Interviewer: The target is Hemophilus-specific protein, from Pasteurellaceae.

Target sequence: MSNYVKTELSEQFRIVAVEFDLEDNRIFELGERINAEYEVAYMNGYNWAAFLRAYLSIYRPSLLELLEEDPEAECYYVTYPLSEKSKEKARELKNIIVYLVENEDEILNFIGEHIDNIEWD

Starting minibinder sequence: SVMPRFPKRMQRRVGQLQAWLERLEDRALARELGEKAAVMVGIALKAVDYRKLQREARGDPEKFLEYRAAVEPYSRQLSRGMQALLDQAEAAL

Predicted starting complex, target first:
Amino acid sequence: MSNYVKTELSEQFRIVAVEFDLEDNRIFELGERINAEYEVAYMNGYNWAAFLRAYLSIYRPSLLELLEEDPEAECYYVTYPLSEKSKEKARELKNIIVYLVENEDEILNFIGEHIDNIEWD
Amino acid sequence: SVMPRFPKRMQRRVGQLQAWLERLEDRALARELGEKAAVMVGIALKAVDYRKLQREARGDPEKFLEYRAAVEPYSRQLSRGMQALLDQAEAAL
Repeated sequence: MSNYVKTELSEQFRIVAVEFDLEDNRIFELGERINAEYEVAYMNGYNWAAFLRAYLSIYRPSLLELLEEDPEAECYYVTYPLSEKSKEKARELKNIIVYLVENEDEILNFIGEHIDNIEWD
Repeated sequence: SVMPRFPKRMQRRVGQLQAWLERLEDRALARELGEKAAVMVGIALKAVDYRKLQREARGDPEKFLEYRAAVEPYSRQLSRGMQALLDQAEAAL
């Protein structure tokens, strides 16, 4: 079950959010395995944001447009201004996160190939 | 009102709850849920300086592990407790 990531629409705040819960044990353990390969990648929310920003910039740069990031140590949290287009973008971002979590080797290979270009901090 | 010590995610959840509680016809329920939220937020603010600890954890893996150990009991309880209050308020609208 991929309940560690969700989209959330807020009419009150006029945003669509994507929330990736790093406190989920599966995600924490994934972060530990990534950190075992790359000492710089301790995979708190700031590291996940840095990795995803780099990944999206190469493979889905349109998903970075109008994306605001406000990561926490325990949560990757990002928002788009509310629109029909942003609802679709948020769903695509959620699906990409699920794909990456389920295809850990792609995360490891990407980090290895781009380690000097990821702004970890 | 917005609690500046919390990240935007939690500030928005508190704001959403406040807006829904203002709309509830059941004013006793609105008062009960509001009191529970205030207690929950107050405990978290006394126990944890979230912004300071998150800032310290940002660039330091040892601080991240210390942050998680220090705040995880409160962070999970606050997050799950706030969601339960939001669900109760929404169901009562």

All structures and binding effects here are computed estimates, with no experimental test behind them. What happens in the first trial, G to D at position 15 of the binder?

Designer: It is a large predicted loss. G15, in helix 1, makes a backbone hydrogen bond to target Q12, and with aspartate the binder has no reliable placement. A charged side chain may be hard to fit where the backbone comes so close. The starting design remains the baseline.

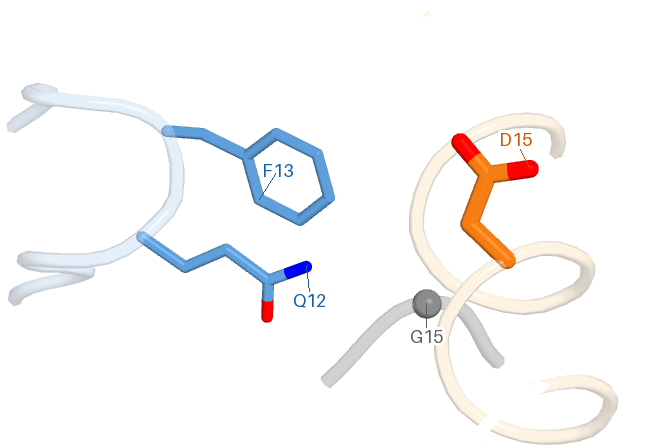
G to D at position 15 near target Q12 and F13, with the old side chain in gray, the new one in orange and target residues in blue. In every panel, a dashed line is a polar contact in that particular model; the text follows the consensus of the predictions, so the two can differ.

Interviewer: What about P to R at position 61?

Designer: That ranks far lower. P61, in helix 3, rests against target Y42, whereas the arginine variant has no dependable pose. A compact proline ring plausibly suits that tyrosine better than a long, charged chain.

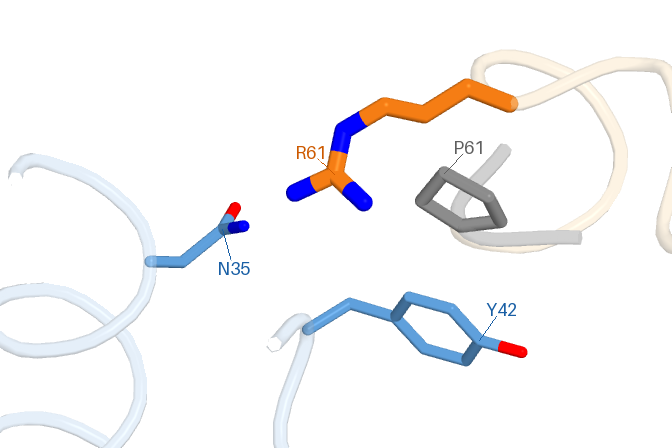
P to R at position 61, laid onto the earlier design's pose, with target N35 and Y42.

Interviewer: How does R to E at position 9 fare?

Designer: It is computed to be strongly unfavorable. From helix 1, R9 lies against target C75 and Y77 and forms salt bridges with target E19 and E72. Glutamate leaves the pose uncertain, probably because it removes that attraction and brings a negative charge to an acidic patch.

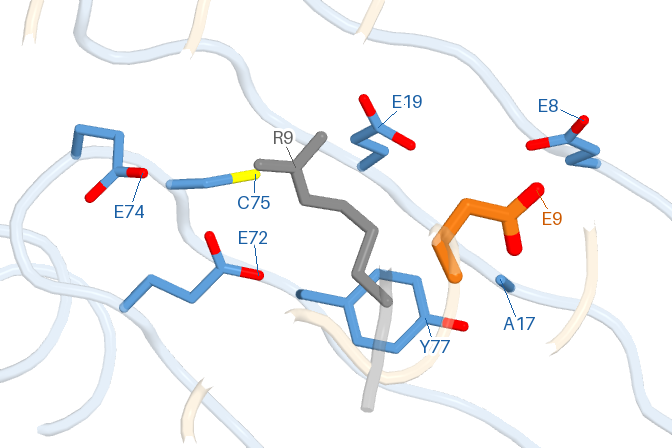
R to E at position 9, overlaid on the earlier pose, with target residues including E19, E72, C75 and Y77.

Interviewer: And R to N at position 9?

Designer: It also scores far below the baseline, with no convincing placement. Asparagine is neutral, so repulsion alone cannot explain both results. The likelier common cause is the loss of arginine's positive charge and its reach to the target's glutamates.

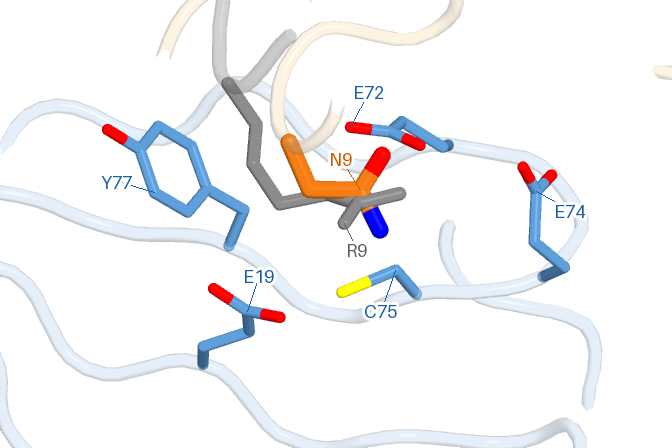
R to N at position 9, set on the earlier pose, with target E19, E72, E74, C75 and Y77.

Interviewer: What does F to Q at position 64 do?

Designer: It comes out far behind in the prediction. F64, in helix 3, contacts target N44 and A73, and with glutamine the binder's position becomes unclear. A flexible amide may be a poor substitute for the ring's broad packing surface.

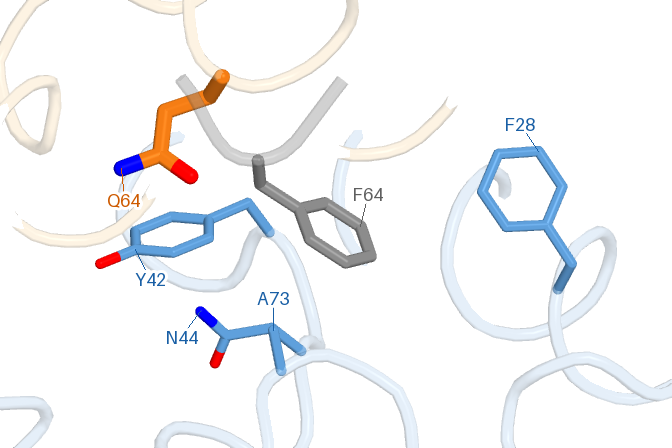
F to Q at position 64, laid onto the earlier pose, with target F28, Y42, N44 and A73.

Interviewer: What about L to A at position 78?

Designer: That is a large predicted gain and becomes the baseline. Neither residue at this helix 3 site touches the target steadily, but the pose shifts. Binder R51 now meets target Y46 and forms a salt bridge with target D121, which binder F64 also contacts. The hydrogen bond from G15 to target Q12 goes, as do the contacts of Q54 with target E72 and R58 with target Y46. The effect seems indirect, perhaps because a smaller side chain lets the helices settle differently.

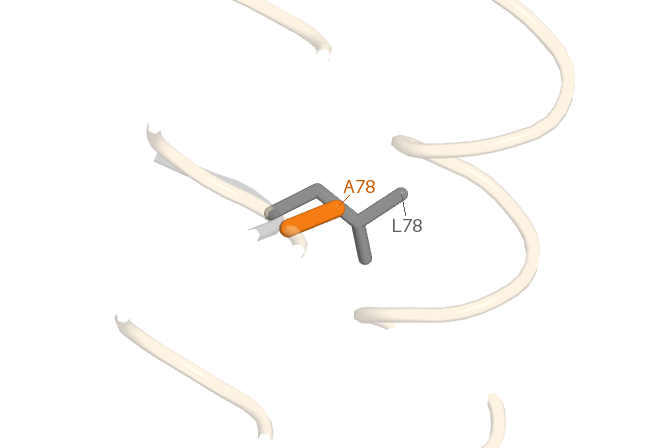
L to A at position 78, with the old binder laid onto the new pose and no target residue close enough to draw.

Interviewer: How does R to W at position 80 compare?

Designer: It ranks about level, so the baseline keeps arginine. R80, in helix 3, forms a salt bridge with target E23, while tryptophan leans on that glutamate and hydrogen bonds to it. The two arrangements appear to be of similar value.

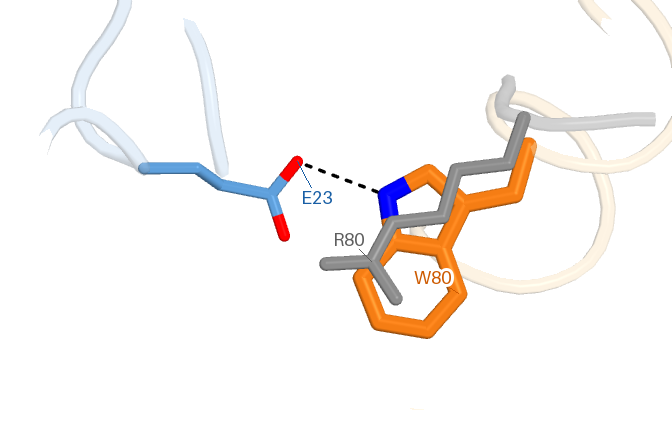
R to W at position 80, beside target E23.

Interviewer: And A to L at position 19?

Designer: It scores above the baseline and is carried forward. A19, in helix 1, has no lasting contact with the target, but leucine reaches target Q12. The longer nonpolar side chain probably helps by adding packing where alanine falls short.

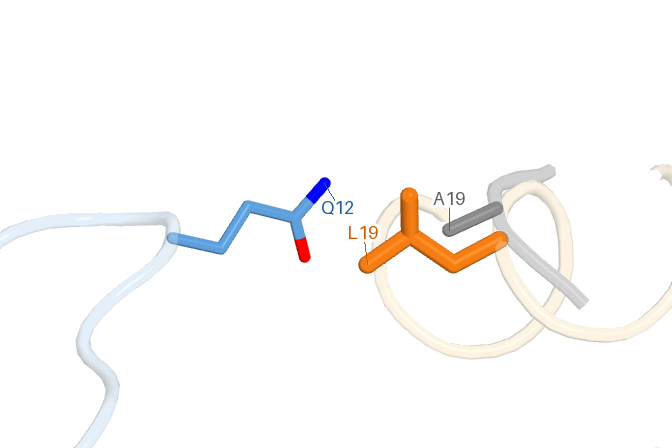
A to L at position 19, beside target Q12.

Interviewer: What happens with R to F at position 68?

Designer: The design ranks far lower. Either residue at this helix 3 site touches target Y42, but the surroundings change. Binder R51 loses its salt bridge to target D121, and the binder's own E72 loses its hydrogen bond and packing with target Y42. New contacts, from R58 to target D121 and V71 to target Y46, apparently do not compensate.

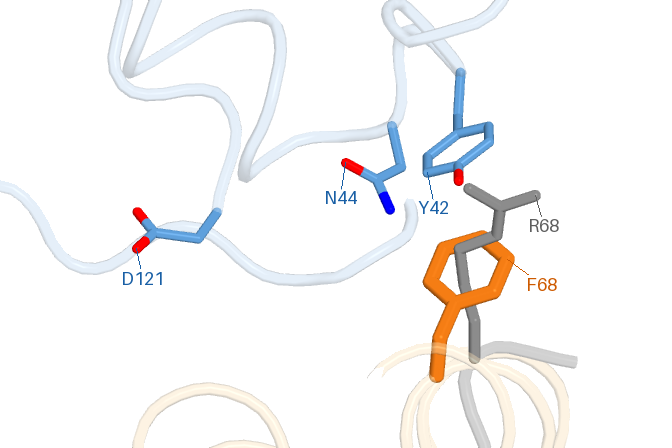
R to F at position 68, with target Y42, N44 and D121.

Interviewer: What does Q to F at position 11 do?

Designer: The prediction is essentially unchanged, and the replacement is not kept. Q11, in helix 1, only grazes target F13. Phenylalanine sits more fully against it, but binder P7 loses contact with target E72, so the changes may cancel.

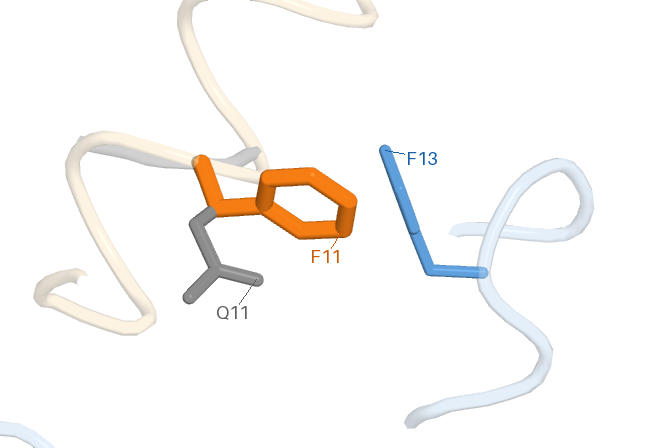
Q to F at position 11, beside target F13.

Interviewer: How about S to K at position 75?

Designer: It brings a large predicted loss. S75, in helix 3, hydrogen bonds to target E74, and the lysine variant cannot be placed with confidence. Although lysine's charge complements glutamate, this spot may only have room for a short side chain.

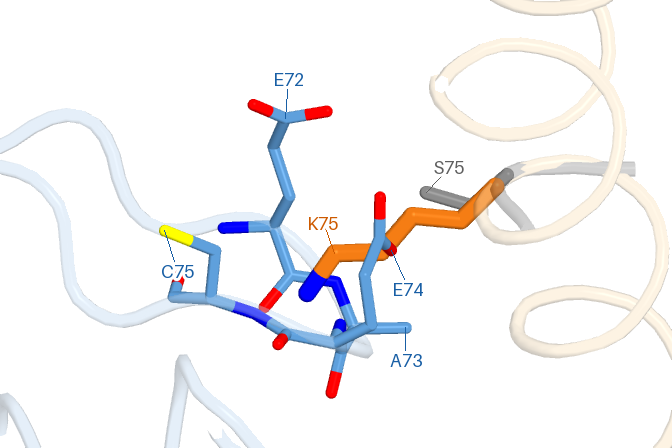
S to K at position 75, overlaid on the earlier pose, with target E72, A73, E74 and C75.

Interviewer: And R to G at position 9?

Designer: It scores far below the baseline. In the current pose, R9 forms salt bridges with target E72 and E74 and also touches target E19, C75 and Y77. Glycine removes the side chain, and no trustworthy pose remains. As with glutamate and asparagine, the missing charge and reach are the likely cause.

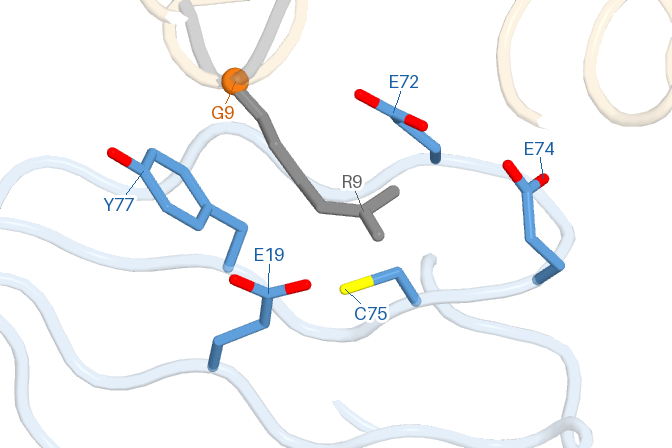
R to G at position 9, with target E19, E72, E74, C75 and Y77.

Interviewer: How does R to W at position 51 fare?

Designer: It is computed to be highly unfavorable. R51, in helix 2, lies against target Y46 while pairing with target D121, and tryptophan leaves the binder's placement unresolved. An aromatic ring could in principle pack with tyrosine, but it cannot supply the salt bridge, and its bulk may not fit.

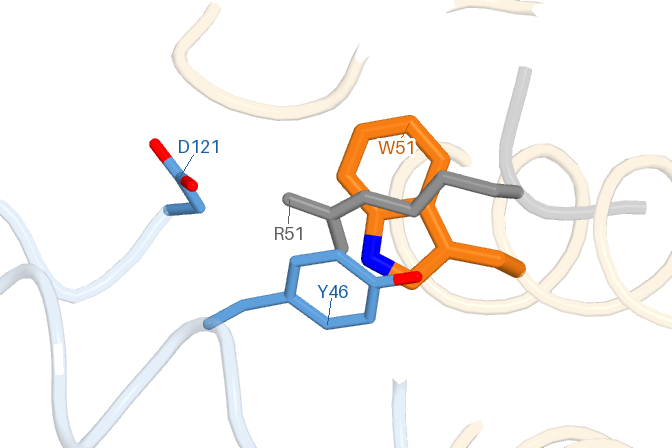
R to W at position 51, with target Y46 and D121.

Interviewer: What about F to R at position 64?

Designer: It comes out behind in the prediction. Arginine trades the ring's packing against target D121 for a salt bridge, and binder S79 gains contact with target E74. However, R9 stops packing against target E72, and binder E72 loses its hydrogen bond and packing with target Y42. Together with the glutamine trial, this suggests that position 64 prefers the ring to a flexible polar chain.

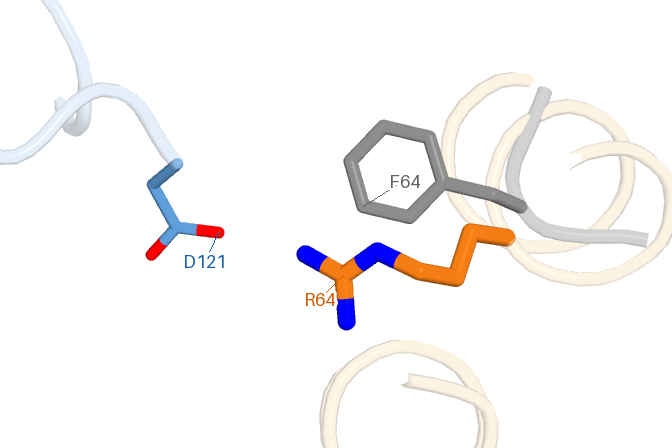
F to R at position 64, beside target D121.

Interviewer: What happens with R to V at position 12?

Designer: It ranks higher and becomes the baseline. R12, in helix 1, forms salt bridges with target E8 and E19, hydrogen bonds to target Y77 and touches target F13. Valine keeps only the contact with F13, against which binder Q11 now also settles. Binder K8 loses a salt bridge to target E68, and R9 loses packing with target E72. Closer packing around target F13 may help, but the contacts do not fully explain the gain.

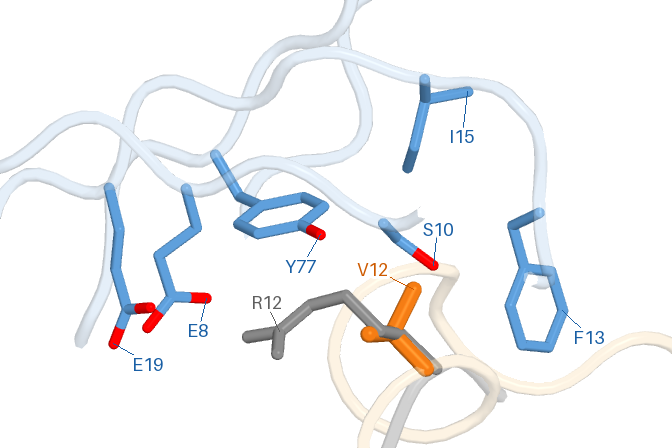
R to V at position 12, with target E8, S10, F13, I15, E19 and Y77.

Interviewer: And R to W at position 68?

Designer: That is a large predicted loss, so arginine stays. R68 contacts target Y42, whereas tryptophan lies against target N44, Y46 and A73, and binder F64 picks up the Y42 contact. Both aromatic replacements rank far lower, which suggests that arginine's charge or flexibility matters more here than added ring surface.

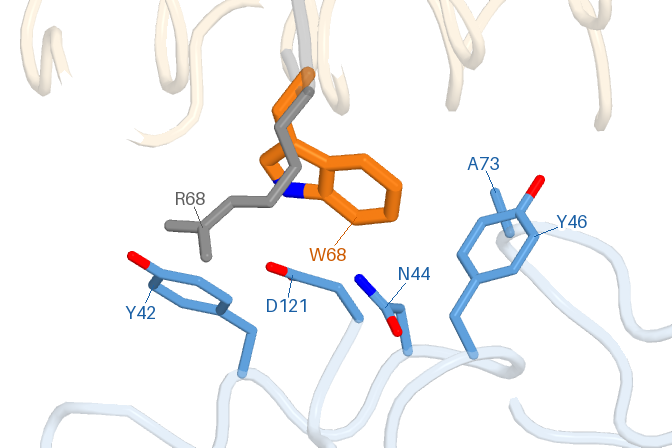
R to W at position 68, with target Y42, N44, Y46, A73 and D121.

Interviewer: Which design ranks highest overall?

Designer: The one combining L to A at position 78, A to L at position 19 and R to V at position 12. It scores far above the start, and its interface is predicted with confidence.

Final sequence: SVMPRFPKRMQVRVGQLQLWLERLEDRALARELGEKAAVMVGIALKAVDYRKLQREARGDPEKFLEYRAAVEPYSRQASRGMQALLDQAEAAL

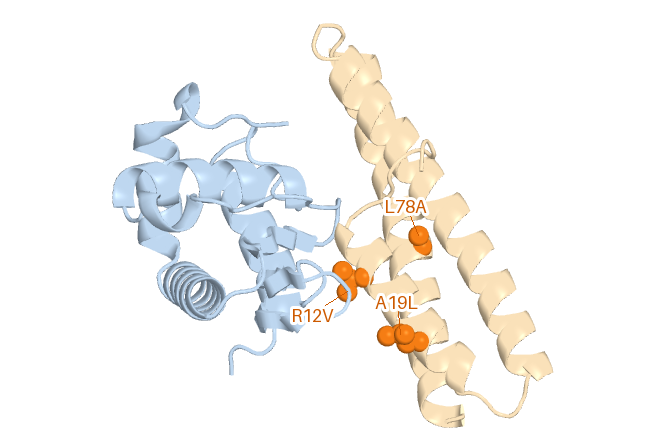
The whole final complex, with the target in pale blue, the binder in pale orange and side chains that differ from the start as orange spheres.

Interviewer: What does this target want from a binder?

Designer: In helix 1, the predictions favor arginine at position 9, reaching target E19, E72 and E74 while lying against target C75 and Y77. Further along they favor nonpolar side chains, with valine at 12 against target F13 and leucine at 19 against target Q12. In helix 2 they favor arginine at 51, which serves both target Y46 and D121.

In helix 3, they prefer phenylalanine at 64 against target D121, arginine at 68 beside target Y42, a small hydrogen bond donor at 75 for target E74, and alanine over leucine at 78, away from direct contact. Positions 11 and 80 each tolerate the aromatic residue tried.

The predictions argue against removing arginine at 9 or 51, placing an aromatic ring at 68, or putting a flexible polar chain at 64. They also disfavor aspartate at 15, arginine at 61 and lysine at 75. Even on this acidic surface, positive charge is expected to help only where the side chain's shape also fits.